Side-chain swaps in a nanobody against an ATP synthase delta/epsilon subunit

The target was the ATP synthase F1 complex delta/epsilon subunit N-terminal domain-containing protein from the Microgenomates group.

Target sequence: MNMTDELLTVEISSPDKQIWHGTAESVSSENSAGVFDILPFHANFITIIEDKPIKIKTLDKTEEFKFANSILYVSLNKVLIYTL

Starting nanobody, numbered sequentially: QVQLQESGGGLVQSGGSLRLSCAASRNISSFFVMGWYRQAPGNQRELVASILFDGRTEYVDSVKGRFTISRDIAENTVYLQMNSLNPEDTAVYYCKGTIIAGGRYYDYWGKGTQVTVSS

Here is the predicted structure of the unmutated complex.
């Protein structure tokens, strides 16, 4: 399997609604330890993002979102970004 | 202090079933995600199944269709129903839970329960 053929499934949600959903080559942001990148086959990961850009690189373009406080959770090629 | 306690492990024949339980010392609805991990000798601890705060579940491919994660909020317990077991499922199984509170996250692990599948 060619790893460049795999994409992440990304969901951004709040308690009330799904804000965004799609596939991506990568998701990048910053936590208290610094900048990080999520690529396909990334290990399980959970972190808090506070008022930092979240960049979602799709096949066509880069989407950018920013929230005061959100949870980023990575499991099994899925990225869930849950805002409060 | 949050404590997680696994039970239900043991020796079972290939093709058999076991149900693991993970009892939590606090309301499990406060966990963002809970899950089961396993570690065979000489291997890294690996995810088996997880259940998120909203009830969504995820499974590694090797257990899909055979294992079912579930929870009973009233009993503060998460379960792993393991069917069609084979020797490759032999491992110590650990319960893990993550709580998000006050803008921080906290991981908790159980002590593990041995599952041994004989051929």
């Amino acid at each position: 399997m060619n790893m460049t053929d795999e994409l992440l499934t990304v969901e951004i949600s709040s308690p009330d609604k799904q804000i965004w959903h799609g596939t991506a080559e990568s998701v990048s942001s910053e936590n208290s330890a610094g900048v990080f990148d999520i690529l396909p086959f990334h290990a399980n990961f959970i972190t808090i993002i506070e008022d930092k850009p979240i960049k979602i690189k799709t096949l066509d373009k880069t989407e950018e979102f920013k929230f005061a406080n959100s949870i980023l959770y990575v499991s099994l090629n899925k990225v869930l970004i849950y805002t409060l | 202090q949050v404590q997680l306690q696994e039970s239900g492990g043991g020796l079972v024949q290939s093709g058999g079933s076991l149900r693991l339980s993970c009892a939590a010392s606090r309301n499990i609805s406060s966990f963002f995600v809970m899950g089961w991990y396993r570690q065979a000798p000489g291997n890294q601890r690996e995810l088996v199944a997880s259940i998120l705060f909203d009830g969504r579940t995820e499974y590694v491919d090797s257990v899909k269709g055979r294992f079912t994660i579930s929870r009973d909020i009233a009993e503060n317990t998460v379960y792993l129903q393991m069917n069609s077991l084979n020797p490759e499922d032999t491992a110590v199984y650990y319960c893990k839970g993550t709580i998000i509170a006050g803008g921080r996250y906290y991981d908790y692990w159980g002590k593990g329960t041995q599952v041994t599948v004989s051929s």

All structures and binding effects described here were predicted by computation, and none was measured.

Variant 1. Swapping leucine 52 to valine and threonine 98 to isoleucine gave a predicted loss against the starting design, the first template. In CDR2, Leu52 had rested against target Tyr73, while Thr98 in CDR3 only grazed target Ile46. Valine may have been too short to reach the ring, but the variant could not be placed reliably and neither swap was tested alone.

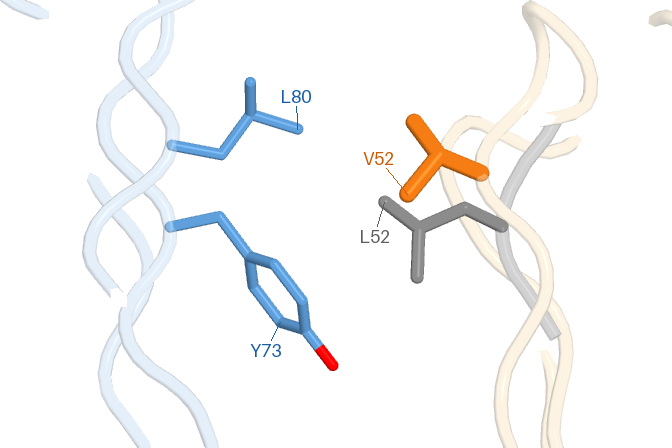
Leucine 52 to valine near target Tyr73 and Leu80, with the old side chain gray, the new one orange and target residues blue. Throughout, dashed lines are the polar contacts of just the one model drawn; a bond that most other predictions lack is treated as absent in the text.

Variant 2. With arginine 56 to asparagine and glutamate 58 to arginine, both in CDR2, the nanobody was predicted to bind far worse. Arg56 had formed a salt bridge with target Glu11, and Glu58 had lain at the edge of target Leu76 and Lys78. No dependable pose emerged. Removing a charge pair and putting a positive charge near the lysine could both have contributed.

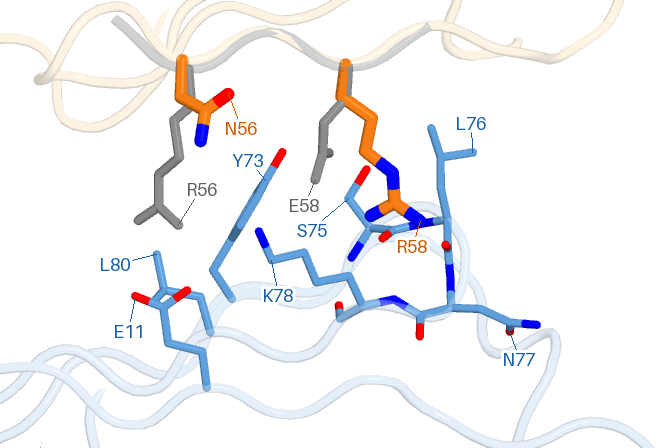
Arginine 56 to asparagine and glutamate 58 to arginine, laid onto the template's pose near target Glu11, Leu76 and Lys78.

Variant 3. Phenylalanine 32 to aspartate produced a large predicted loss. This CDR1 ring had lain against target Ile46, Ile71 and Tyr73. The new pose was uncertain, but a small, charged side chain probably suited that hydrophobic patch poorly, since burying a carboxylate means stripping away its water.

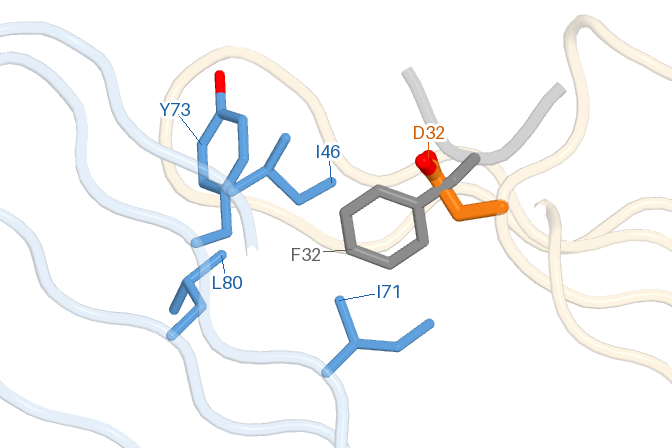
Phenylalanine 32 to aspartate beside target Ile46, Ile71 and Tyr73.

Variant 4. The variant combining leucine 52 to glutamine and phenylalanine 53 to asparagine was predicted to bind much worse. The original CDR2 residues had met target Tyr73 and Tyr82, respectively. Polar amides presumably made poorer partners for those rings, although no reliable complex was available to show it.

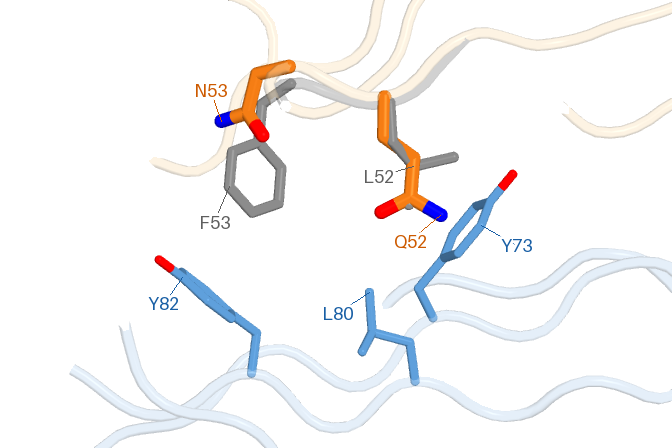
Leucine 52 to glutamine and phenylalanine 53 to asparagine, overlaid on the template's pose near target Tyr73 and Tyr82.

Variant 5. Phenylalanine 53 to methionine with tyrosine 59 to valine brought a predicted loss. Phe53 had contacted target Tyr82, whereas Tyr59, also in CDR2, had merely brushed target Leu76. Flexible methionine may have been an incomplete substitute for a flat ring, but the pose was unresolved and the second swap could have mattered.

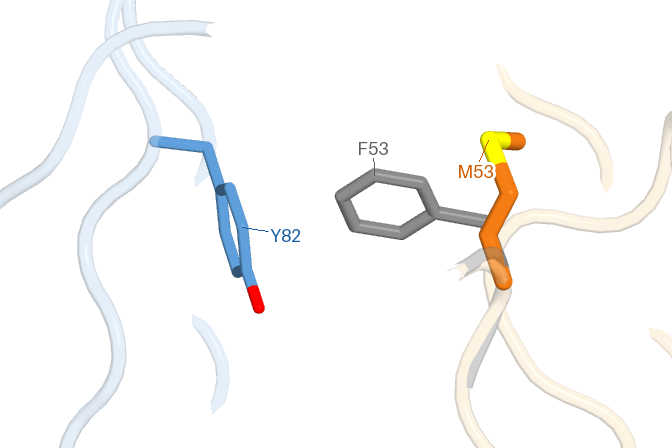
Phenylalanine 53 to methionine beside target Tyr82.

Variant 6. Glutamate 58 to aspartate together with isoleucine 100 to valine gave a predicted gain. Where Glu58 had hardly reached target Leu76 and Lys78, Asp58 settled against both and formed a salt bridge with the lysine. In CDR3, Ile100 had touched target Ile46, Ile48 and Ile71, and Val100 kept only Ile71. The shorter acid may have positioned its charge better, though the two swaps were not separated. This variant became the template.

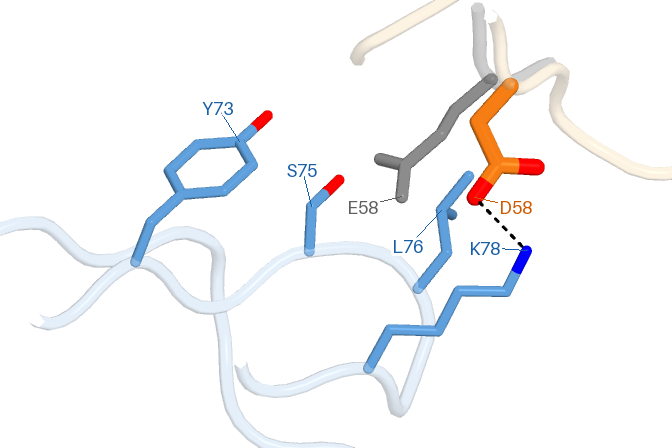
Glutamate 58 to aspartate near target Leu76 and Lys78.

Variant 7. After aspartate 58 to asparagine, the nanobody was predicted to bind worse. Asn58 stayed against target Leu76 and Lys78, but a hydrogen bond to the lysine replaced the salt bridge, and nanobody Tyr105 lost contact with target Thr47. Because the two side chains are nearly the same size, the result suggested that the negative charge mattered.

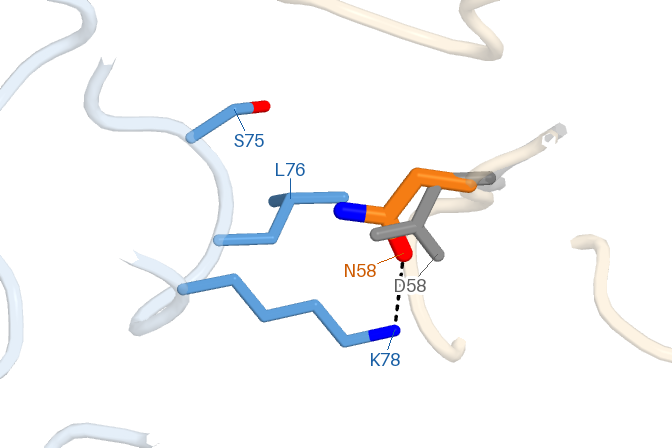
Aspartate 58 to asparagine near target Leu76 and Lys78.

Variant 8. Tyrosine 105 to valine, in CDR3, yielded a predicted gain. Tyr105 had leaned on target Ile46 and Thr47 and hydrogen-bonded to the Ile46 backbone. Val105 gave up these contacts and met target Ile48 instead, while nanobody Thr98 closed onto target Ile46 and nanobody Val100 reached target Ile48. Removing the bulky ring apparently let the loop fit the isoleucines more closely, outweighing the lost hydrogen bond. This variant was carried forward as the template.

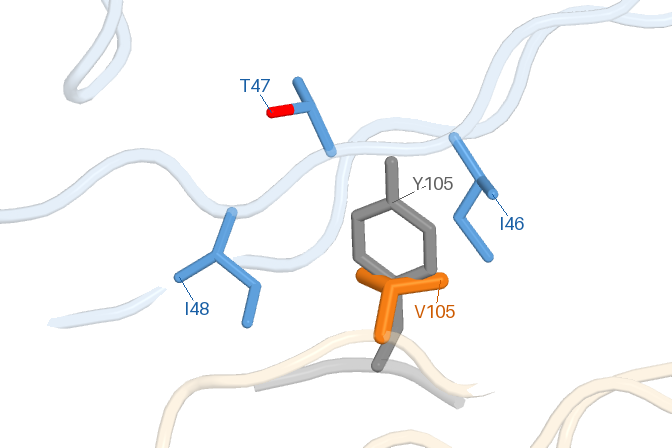
Tyrosine 105 to valine beside target Ile46, Thr47 and Ile48.

Variant 9. Aspartate 58 to glutamine plus valine 100 to leucine caused a large predicted loss. Gln58 hydrogen-bonded to target Ser75 in place of the Leu76 contact and Lys78 salt bridge. Leu100 kept target Ile71 but lost Ile48, as did nanobody Val105, and the pose shifted. The missing charge, the longer side chains or both may have displaced the nanobody.

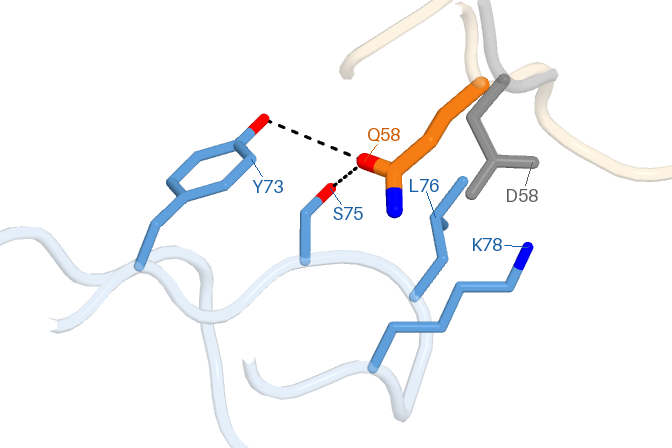
Aspartate 58 to glutamine near target Ser75, Leu76 and Lys78.

Variant 10. A design carrying phenylalanine 32 to valine and arginine 104 to valine was predicted to bind far worse. Arg104 in CDR3 had only skimmed target Ile48, so the likelier cause was that valine could not cover target Ile46, Ile71 and Tyr73 as Phe32 had. Without a trustworthy pose, this remained an inference.

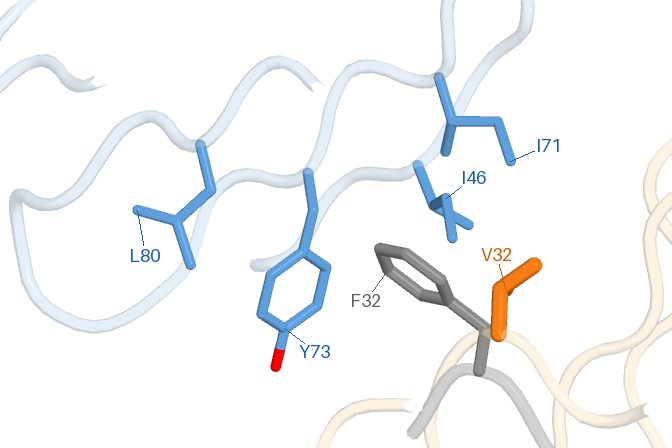
Phenylalanine 32 to valine beside target Ile46, Ile71 and Tyr73.

Variant 11. Phenylalanine 53 to histidine led to a large predicted loss. Like Phe53, His53 lay against target Tyr82, so the contacts did not explain the drop. The smaller, more polar ring may have offered too little hydrophobic surface.

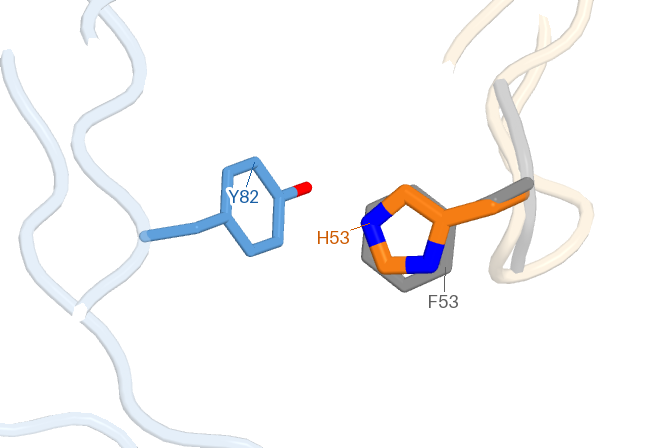
Phenylalanine 53 to histidine beside target Tyr82.

Variant 12. For phenylalanine 53 to asparagine, now made alone, the predicted loss was large. Asn53 held no consistent contact with the target, leaving the ring pairing with Tyr82 broken. Nanobody Arg56 gained a hydrogen bond to target Tyr82 and nanobody Val105 reached target Ile46, but these evidently did not compensate.

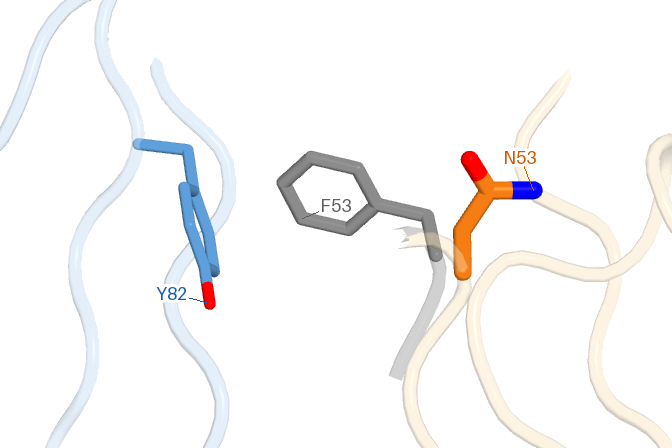
Phenylalanine 53 to asparagine beside target Tyr82.

Variant 13. Phenylalanine 32 to methionine and leucine 52 to isoleucine left the nanobody predicted to bind much worse. Ile52 preserved the contact with target Tyr73, but Met32 abandoned target Ile46, Ile71 and Tyr73 for Tyr82. Although the swaps were not separated, this suggested that hydrophobicity alone could not replace the ring at position 32.

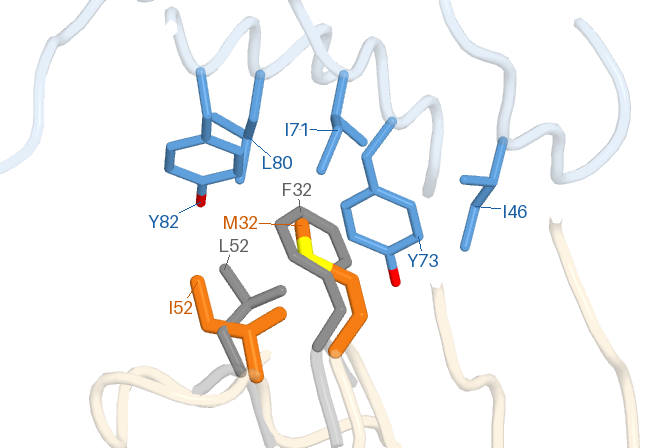
Phenylalanine 32 to methionine and leucine 52 to isoleucine near target Ile46, Ile71, Tyr73 and Tyr82.

Variant 14. Tyrosine 59 to tryptophan left predicted binding essentially unchanged. Both rings made only glancing contact with target Leu76, so the added bulk probably had little to act on. The template kept Tyr59.

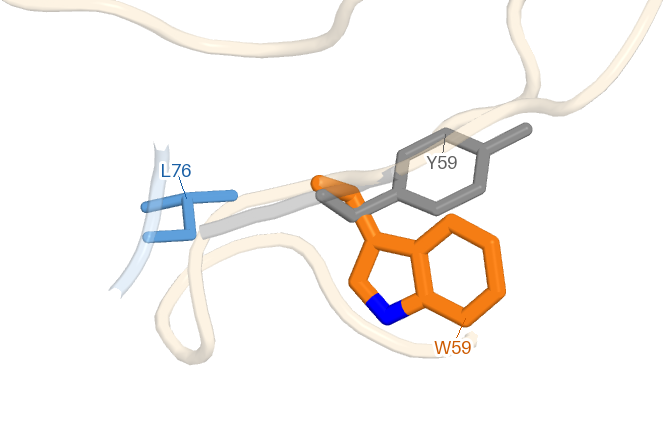
Tyrosine 59 to tryptophan near target Leu76.

Variant 15. Phenylalanine 32 to asparagine with tyrosine 59 to threonine resulted in a large predicted loss. The complex could not be modelled with confidence. Tyr59 had been peripheral to target Leu76, so the more plausible cause was the exchange of a ring for a small amide at target Ile46, Ile71 and Tyr73.

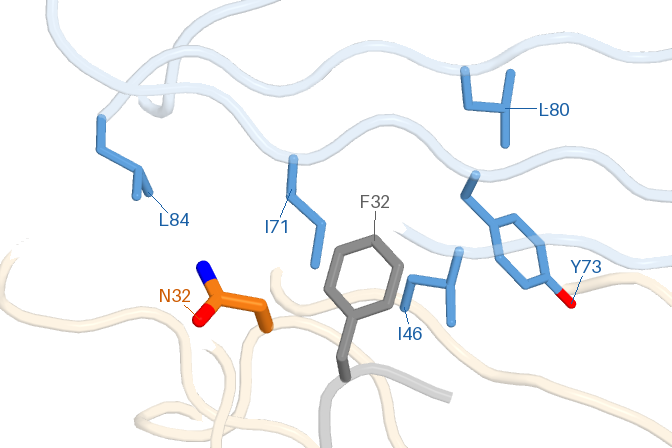
Phenylalanine 32 to asparagine beside target Ile46, Ile71 and Tyr73.

Variant 16. With arginine 56 to asparagine and arginine 104 to glutamate, the nanobody was predicted to bind worse. Asn56 lost the salt bridge to target Glu11 and found no lasting partner. Glu104, like the arginine, scarcely reached target Ile48, and nanobody Val105 picked up target Ile46. The broken salt bridge was the likeliest cause, though the charge reversal could have contributed.

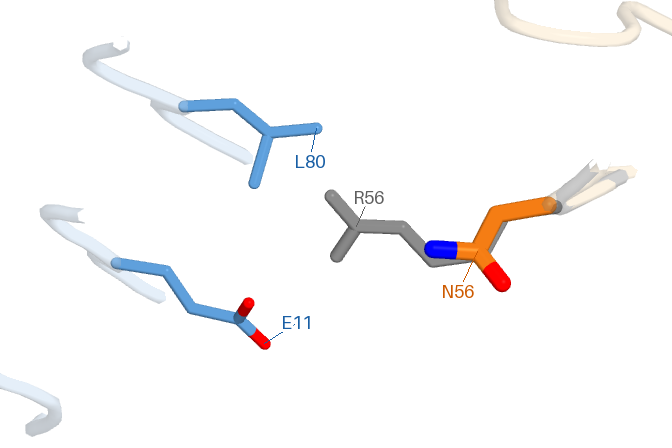
Arginine 56 to asparagine near target Glu11 and Leu80.

The best design was variant 8, carrying glutamate 58 to aspartate, isoleucine 100 to valine and tyrosine 105 to valine. It was predicted to bind far better than the starting nanobody, with a confidently modelled interface.

Final sequence: QVQLQESGGGLVQSGGSLRLSCAASRNISSFFVMGWYRQAPGNQRELVASILFDGRTDYVDSVKGRFTISRDIAENTVYLQMNSLNPEDTAVYYCKGTIVAGGRVYDYWGKGTQVTVSS

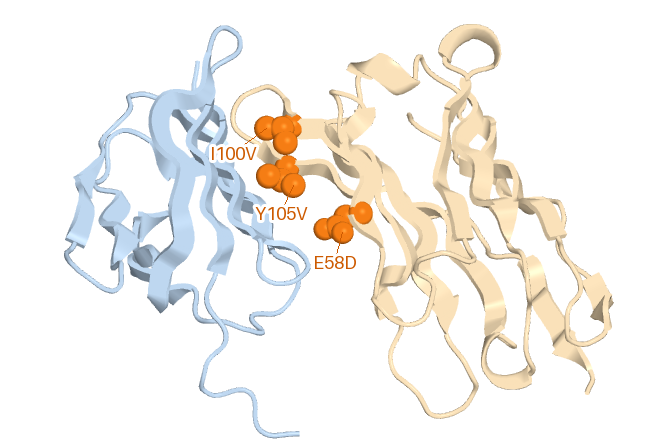
The final complex, with the target pale blue, the nanobody pale orange and side chains that differ from the start as orange spheres.

Overall, the predictions favored a hydrophobic interface supported by salt bridges. Nanobody Phe32 covered target Ile46, Ile71 and Tyr73, and Phe53 met target Tyr82; every variant with a polar or non-aromatic replacement at either position fared worse. Val33 and Leu52 added nonpolar contact with target Tyr73, as did framework Leu47 with target Leu76. In CDR3, compact side chains were favored against the target's isoleucines: valine at 105, alongside Thr98 and Val100, whose own contributions were not isolated. Target Lys78 was best matched by a short acid at nanobody position 58, and target Glu11 appeared to want arginine at 56. The predictions argued against replacing either phenylalanine, neutralizing either salt bridge or keeping bulky tyrosine at 105, and showed no benefit from a larger ring at 59.